Engineer: The target is a phage antirepressor protein: METKIALFKGRRIRKALHNKEWWFVIADIVEVLTDSVQVGGYIKDMRRRDPELNKGWGQIATPLSIQTEGGVQQLNCANTERITI

The starting minibinder is: QEEFLEKLISALNEAKNMSVSDIDDILDKLLPEYRRIRRRFRERYRGDEDDEEYERYERLLQRLDIVLALIIILRLQKEEEEEEKQ

Folding the sequences together gives this model.
């Protein structure tokens, strides 16, 4: 799995090619949205508070192998092919 | 705040047919408004998270988060498509 970087407003968003489509690391996008404070806690709180609300993220998120400083890890990634608003 | 969600959904649908530059222009307006909404929520509901009104507002915020993230993802996808044409 090849991990690459997309740039958005000076922020780095990790991406990976999966099944011939680009998938983007959700945690990196949340960092842009929240301006980078407590991203891990934010995602954990969302998943814990309401299973029905958490389904929205589950419908667009897929764990993929992404390179990190600690090695390759499974991170939730998203793609536009799953847009079902 | 429901009005803002409608604005985001409309922007997502329009973004499917917009250039990366046009999407970035829209995001420059939407992101500051989103951050103001999120800041007001944090100030209002710190330490009172079991309120029924809090739960309704949190569900709205999660919808805003998802739609806004989809707009960003679509914008990034379109940028990749432009690079592939080169």
């Amino acid at each position: 799995m090849e991990t690459k970087i997309a740039l958005f407003k000076g922020r780095r968003i990790r991406k990976a090619l999966h099944n011939k489509e680009w998938w983007f690391v959700i945690a990196d996008i949340v960092e842009v949205l929240t301006d980078s404070v407590q991203v891990g806690g934010y995602i954990k709180d969302m998943r814990r508070r309401d299973p029905e609300l958490n389904k929205g993220w589950g419908q667009i998120a897929t764990p993929l192998s992404i390179q990190t400083e600690g090695g390759v890890q499974q991170l939730n990634c998203a793609n536009t092919e799953r847009i079902t608003i | 705040q429901e009005e803002f969600l409608e604005k985001l959904i409309s922007a997502l649908n329009e973004a499917k047919n917009m250039s990366v530059s046009d999407i970035d222009d829209i995001l420059d307006k939407l992101l500051p408004e989103y951050r103001r909404i999120r800041r007001r929520f944090r100030e209002r509901y710190r330490g009172d998270e079991d309120d029924e009104e809090y739960e309704r507002y949190e569900r709205l915020l999660q919808r805003l988060d998802i739609v806004l993230a989809l707009i960003i993802i679509l914008r990034l996808q379109k940028e990749e498509e432009e690079e592939e044409k080169q």

Analyst: All structures and outcomes here are computed predictions, and none is confirmed by experiment.

Engineer: The first round gives the binder R38E, R59A and L74F. How should that rank against the parent, meaning the best design so far?

Analyst: About level in predicted binding, so the start remains the parent. The binder's Arg38, Arg59 and Leu74 rest against the target's Tyr42, Leu53 and Thr80 respectively, and their replacements make no lasting contact. These interactions seem to contribute little here.

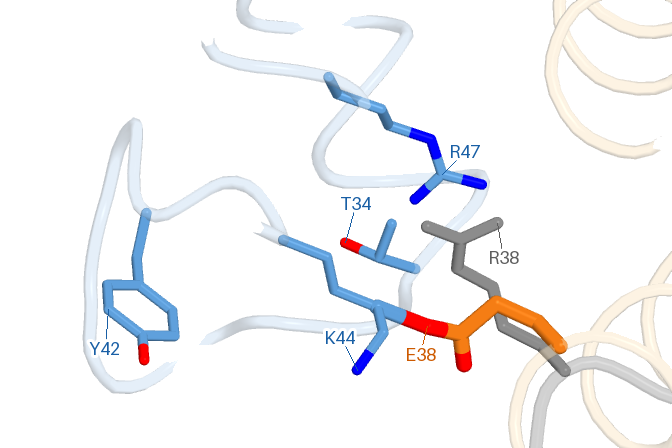
R38E near the target's Thr34 and Tyr42, with the old side chain gray, the new one orange and target residues blue. Each close-up shows one of several predicted models, with close polar atoms joined by dashes; only those that persist from model to model count as bonds in the text.

Engineer: Are I73Y and E80D bad news for binding?

Analyst: Yes, the prediction is worse, so both are dropped. Tyr73, on the binder's third helix, adds hydrogen bonds to the target's Trp22, Ala78 and Asn79 but loses isoleucine's contact with Ile29. The shorter Asp80 keeps the salt bridge to the target's Lys15 but not the hydrogen bond to Trp22. New polar bonds may not repay lost hydrophobic fit, though either substitution could be responsible.

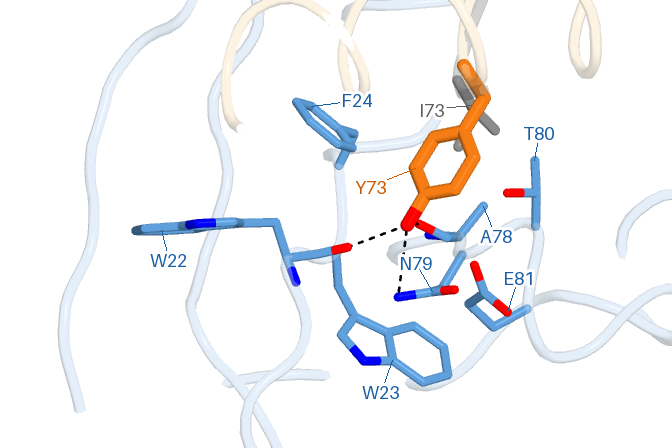
I73Y among the target's Trp22, Phe24, Ala78 and Asn79.

Engineer: Do L31I, Y34W, E49T and I73L improve binding, or are they a liability?

Analyst: Neither; they are predicted to be roughly neutral, and the parent stays. Leu73 meets the same target residues as isoleucine, including Phe24 and Ile29, suggesting that a similar aliphatic side chain fits. Ile31 adds the target's Phe8, Trp34 lets go of its Leu33, and the binder's loop position 49 makes no stable contact either way.

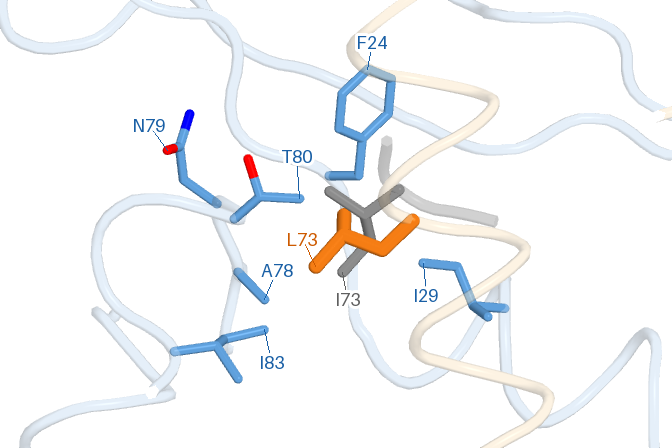
I73L beside the target's Phe24, Ile29 and Thr80.

Engineer: Do D28N, E58Y and I66M make this a weaker binder?

Analyst: No, a stronger one in the prediction, and it becomes the parent. Flexible Met66 lies against the target's Leu53 and Trp57, where isoleucine met Gly56 and Trp57. Asn28 swaps a salt bridge with the target's Lys9 for a hydrogen bond, and Tyr58 leans on its Arg49 without glutamate's charge pairing. The binder's Arg63 also gains a salt bridge to the target's Asp50. Better hydrophobic fit is plausible, but the credit is shared.

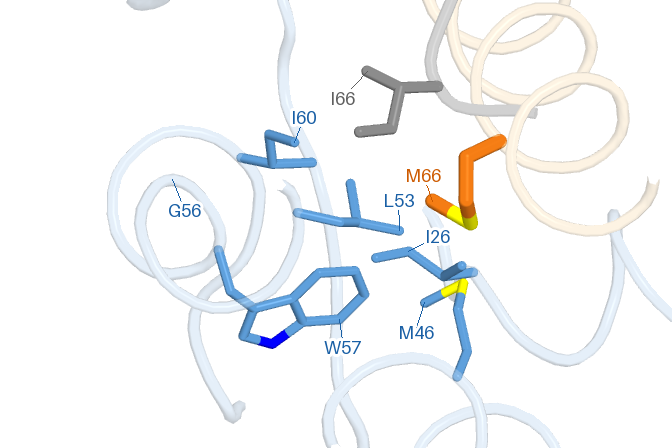
I66M near the target's Leu53, Gly56 and Trp57.

Engineer: Where do L74R and Q77E rank against that parent?

Analyst: Above it in predicted binding, so both carry forward. Arg74 keeps leucine's contact with the target's Thr80. Glu77 hydrogen-bonds to the target's Asn79 and Thr80 as glutamine did, while leaving Phe24 and sitting near the like-charged Glu81. Polar residues may suit this loop, but the contacts don't clearly explain the gain.

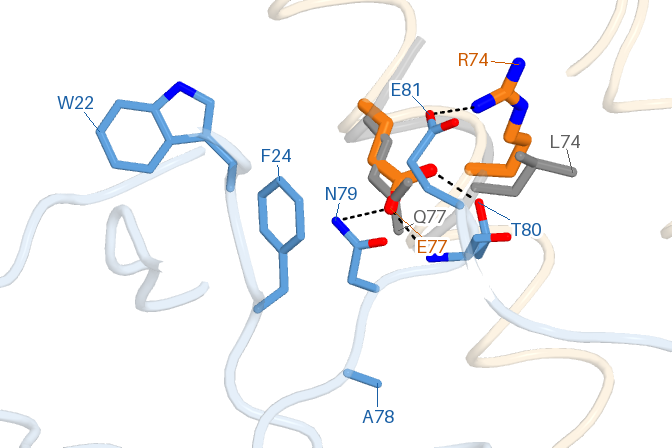
Q77E and L74R by the target's Asn79, Thr80 and Glu81.

Engineer: Would Y34F and Y58F be bad news?

Analyst: Yes, predicted binding falls sharply, and both tyrosines stay. The rings still meet the target's Leu33 and Arg49 respectively, while the binder's Met66, Ala69 and Leu70 lose hydrophobic contacts. Only hydroxyls are removed, and neither has an evident bond to the target, so the size of the drop is unexplained.

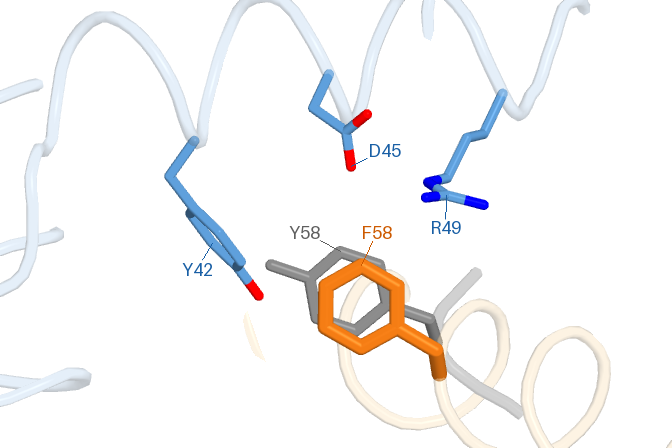
Y58F beside the target's Tyr42, Asp45 and Arg49.

Engineer: Are Y58F, A69Y and E79A an improvement or a liability?

Analyst: A large predicted liability, so they are discarded. Ala69 sits against the target's Ile29, whereas tyrosine reaches Val30, Leu33, Tyr42, Met46 and Trp57 instead, and its bulk may disturb how the helix seats. Ala79 gives up a faint touch on the target's Leu7. Phe58 still meets Arg49, but it also appears in the previous setback, so Tyr69 cannot be singled out.

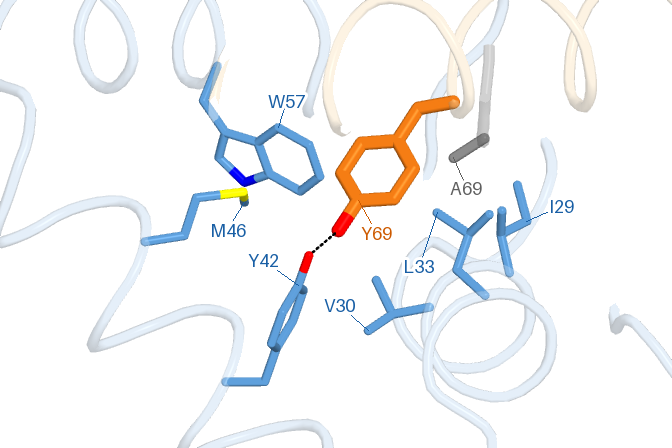
A69Y among the target's Ile29, Leu33, Tyr42 and Trp57.

Engineer: Is the binder weaker with R35T and Q62V?

Analyst: Yes, it is modelled as weaker, and the parent stands. Binder position 35 has no firm contact before or after. Gln62 touches the target's Tyr42 and Met46, but valine keeps only Met46, and the binder's Met66 slips off Trp57. A short, branched, nonpolar side chain may suit this partly polar spot poorly.

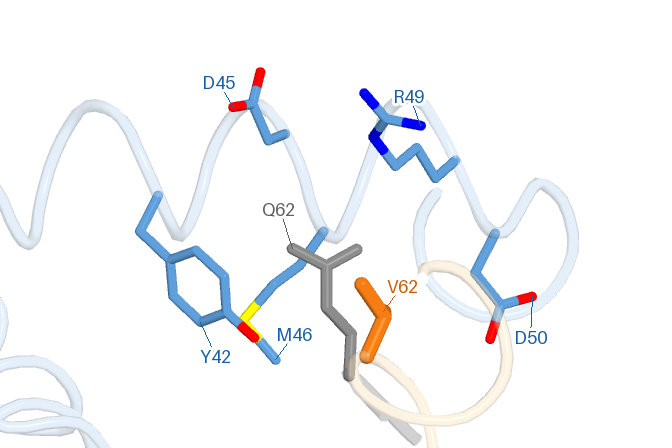
Q62V near the target's Tyr42 and Met46.

Engineer: How should R74Q, E77Q and E80D rank?

Analyst: Far below the parent in the prediction, so none is kept. Gln74 only grazes the target's Thr80, Gln77 still bonds to Thr80 but loses the hydrogen bond to Asn79, and Asp80 pairs with Lys15 while lying less snugly against it. Together they probably loosen this end of the binder's third helix.

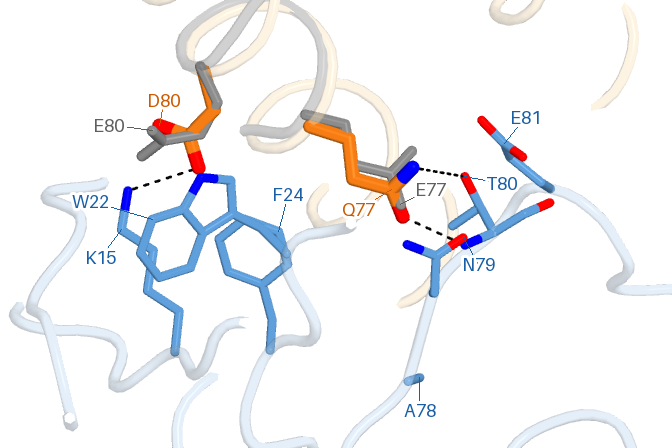
E77Q and E80D near the target's Lys15, Trp22, Asn79 and Thr80.

Engineer: Is it bad news to make L27I, Y34L, E55L and L76A?

Analyst: Yes, very bad for predicted binding; the parent is unchanged. Ile27 holds on to the target's Phe8, but Leu34 loses Leu33 and Leu55 cannot keep the salt bridge to Arg49. The binder's Leu76 covers the target's strand residues Ile13 and Phe24, while alanine reaches only Phe24. Lost hydrophobic cover and lost charge pairing could both contribute.

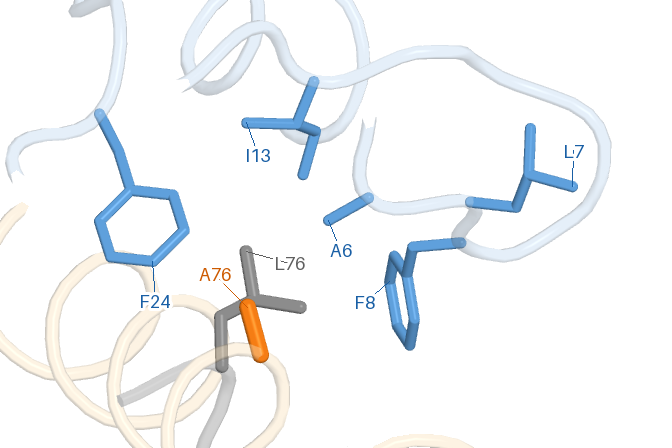
L76A facing the target's Ile13 and Phe24.

Engineer: Do L70N, E77Y and E80V help binding or harm it?

Analyst: They are predicted to harm it badly and are set aside. Asn70 puts a polar group where leucine met the target's hydrophobic Ile83. Tyr77 touches Phe24 but forfeits the hydrogen bonds to Asn79 and Thr80, and Val80 keeps Trp22 without the Lys15 salt bridge. Each looks chemically mismatched to its partner.

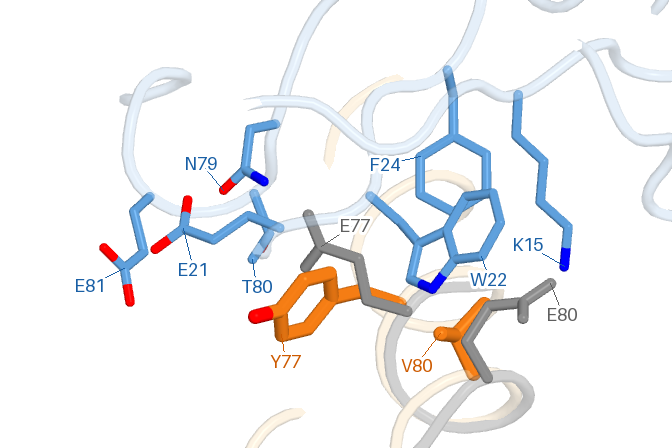
E77Y and E80V by the target's Lys15, Trp22, Phe24 and Thr80.

Engineer: Do N13E, Y34W, E55A and E77Q weaken the binder?

Analyst: Yes, expected binding is weaker, so the parent stays. Glu13 only brushes the target's Ile85, which asparagine rests against, and Ala55 loses the Arg49 salt bridge. Trp34 retains the target's Leu33, and Gln77 retains the bonds to Asn79 and Thr80. The missing salt bridge is one candidate cause among several.

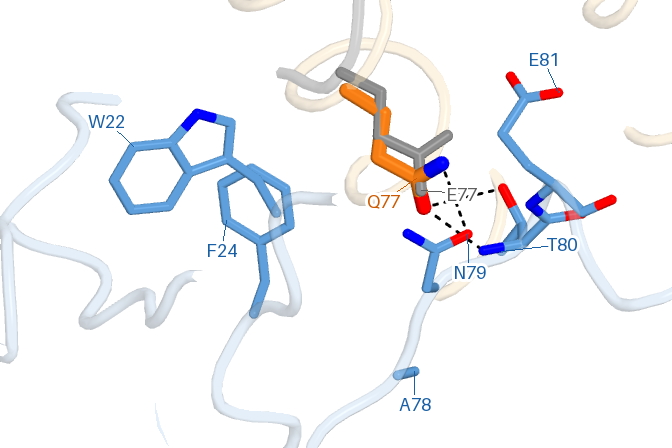
E77Q beside the target's Phe24, Asn79 and Thr80.

Engineer: Where would E55V, R59H and A69G rank?

Analyst: Below the parent in predicted binding, and they go no further. Val55 also gives up the salt bridge to the target's Arg49, and His59 touches Arg49 but no longer Asp50. Gly69 has hardly any contact with the target's Ile29, and glycine tends to destabilize helices, which may add to the loss.

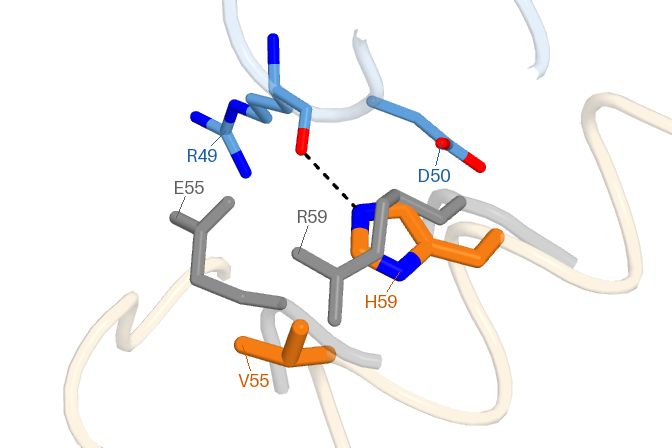
R59H and E55V near the target's Arg49 and Asp50.

Engineer: Are L12F, Q62N, L64G and A69V bad news?

Analyst: No, good news in the prediction, and this is the new parent. On the binder's first helix, Phe12 spreads across the target's Thr80, Ile83 and Ile85, where leucine met only Ile85. Asn62 keeps the target's Met46 and adds hydrogen bonds to Tyr42 and Arg49. Val69 offers Ile29 a little more hydrophobic surface than alanine, while position 64 stays out of contact. Broader cover and well-placed polar bonds may both help, but no substitution is isolated.

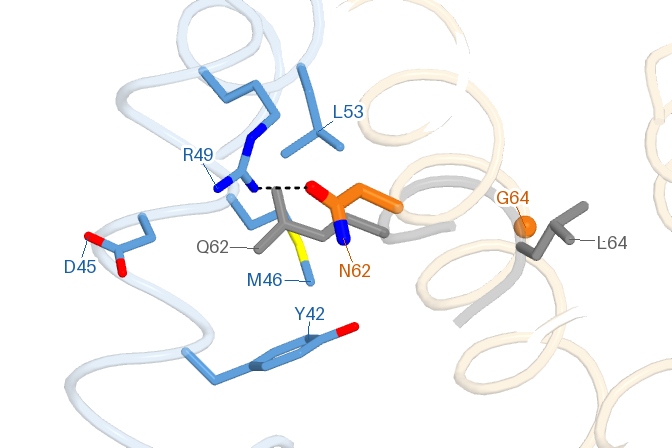
Q62N and L64G near the target's Tyr42, Met46 and Arg49.

Engineer: Are F12A, D24N, Y34W and E80W a gain or a liability?

Analyst: A severe liability in modelled binding, so none is adopted. Ala12 abandons the target's Thr80 and Ile83 and scarcely reaches Ile85. Trp34 leaves the target's Leu33, and Trp80 meets Trp22 but has no charge for Lys15. Binder position 24 remains out of contact. The losses at positions 12 and 80 are plausible causes.

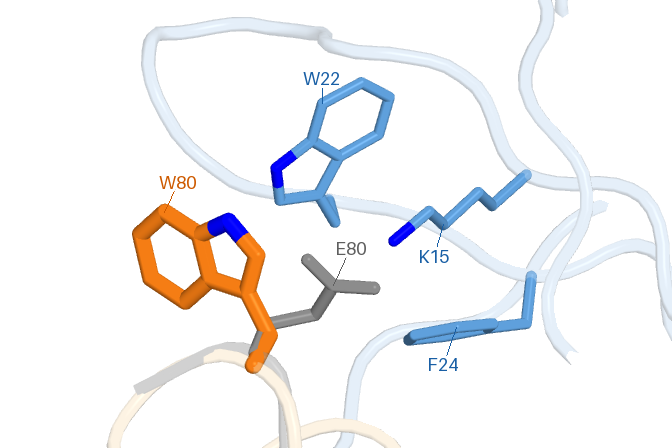
E80W beside the target's Lys15 and Trp22.

Engineer: Would N62Y, D65F and L70Y make a weaker binder?

Analyst: Yes, a much weaker one by prediction, and the parent holds. Tyr62 bonds to the target's Asp45 in place of Tyr42 and Arg49. Phe65 reaches Val30, Leu33 and Thr34 but loses aspartate's hydrogen bond to Tyr42. Tyr70 shifts from the target's Thr80 toward Ile60 and Ile85, keeping Ile83. The rings touch more of the target, yet they seem to break up the polar network around Tyr42.

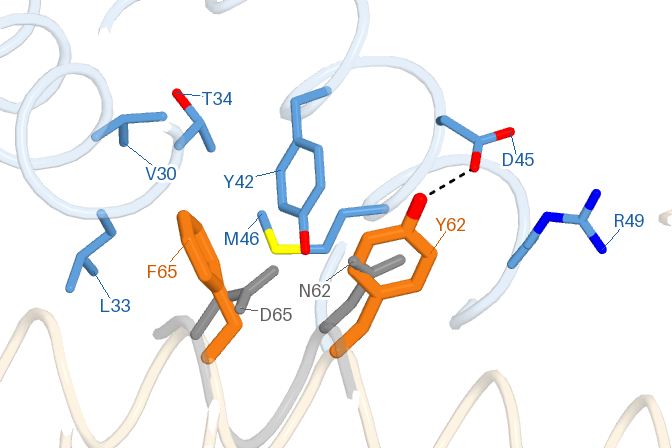
N62Y and D65F among the target's Leu33, Tyr42, Asp45 and Arg49.

Engineer: How do L31I and Y34W rank against the current parent?

Analyst: Below it in predicted binding, so they are dropped. Ile31 trades the target's Lys9 for Leu33 while keeping Phe8, and Trp34 adds Thr34 to its Leu33 contact. The binder's Arg38 and Asn62 both lose hydrogen bonds to the target's Tyr42. This pair is part of the neutral third round, so its cost may depend on the surrounding residues.

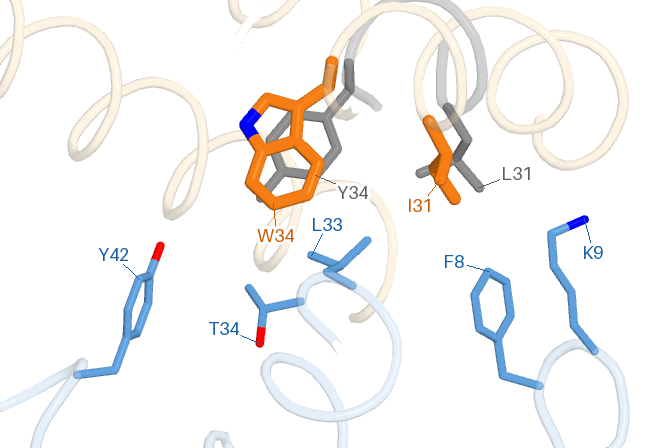
L31I and Y34W near the target's Phe8, Lys9, Leu33 and Thr34.

Engineer: Do F12H, L68F, I72V and E77N spell bad news?

Analyst: Yes, the predicted loss is large, and the parent remains. His12 leaves the target's Thr80, Ile83 and Ile85. Phe68 keeps the target's Leu33, but the smaller Val72 loses it, and the shorter Asn77 no longer hydrogen-bonds to Thr80. Several anchors appear to loosen at once.

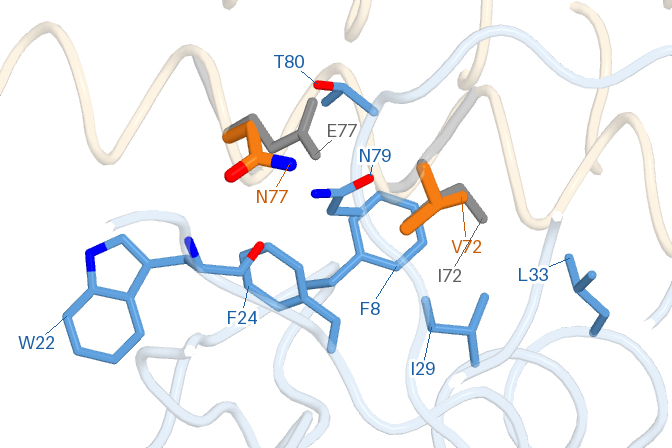
E77N and I72V by the target's Phe8, Ile29, Leu33 and Thr80.

Engineer: Do N13R and R35K improve binding, or are they a liability?

Analyst: Neither; the prediction is about even, and the parent is retained. Arg13 turns a faint touch on the target's Ile85 into a hydrogen bond to its backbone. Lys35 skims the target's Val32, Leu33 and Asp35, where arginine has no stable contact. Both positions seem peripheral.

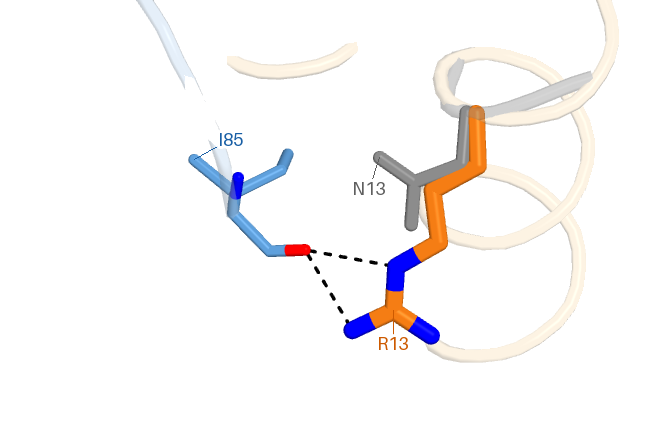
N13R beside the target's Ile85.

Engineer: Which design is best overall?

Analyst: The one from round fourteen, predicted to bind far better than the start, with a confidently modelled interface. It carries L12F, D28N, E58Y, Q62N, L64G, I66M, A69V, L74R and Q77E: QEEFLEKLISAFNEAKNMSVSDIDDILNKLLPEYRRIRRRFRERYRGDEDDEEYERYYRLLNRGDMVLVLIIIRRLEKEEEEEEKQ

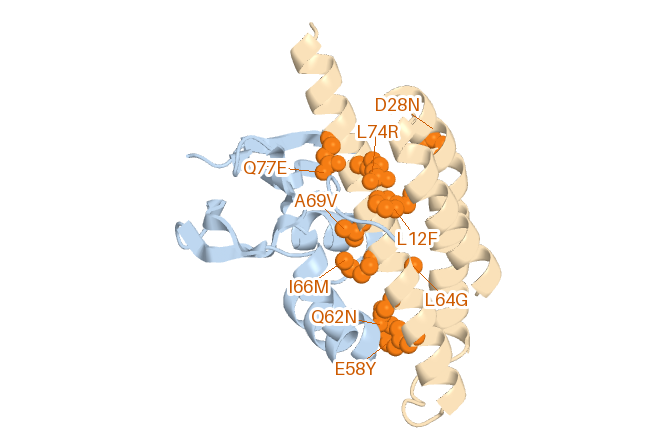
The final complex, with the target pale blue, the binder pale orange and side chains that differ from the start as orange spheres.

Engineer: What does this target want from a binder?

Analyst: The predictions favor a hydrophobic face on the binder's third helix, though most evidence comes from grouped substitutions. Met66 covers the target's Met46 and Trp57, Leu70 meets its Ile83, and aliphatic Val69, Ile72, Ile73 and Leu76 fit the surface formed by its Phe8, Ile13, Phe24, Ile29 and Leu33. From the first helix, a large hydrophobic Phe12 covers the target's Ile83 and Ile85.

Around that face, they favor polar side chains of the right length: the binder's Asn62 and Asp65 for the target's Tyr42, Glu55 for Arg49, Arg74 and Glu77 for Thr80, and Glu80 for Lys15. They also favor keeping the binder's tyrosines at 34 and 58. They disfavor variants that shrink the hydrophobic anchors, shorten or remove the glutamates at 55, 77 and 80, or crowd aromatic rings into positions 62, 65, 69, 70 and 73, even when those rings add contacts.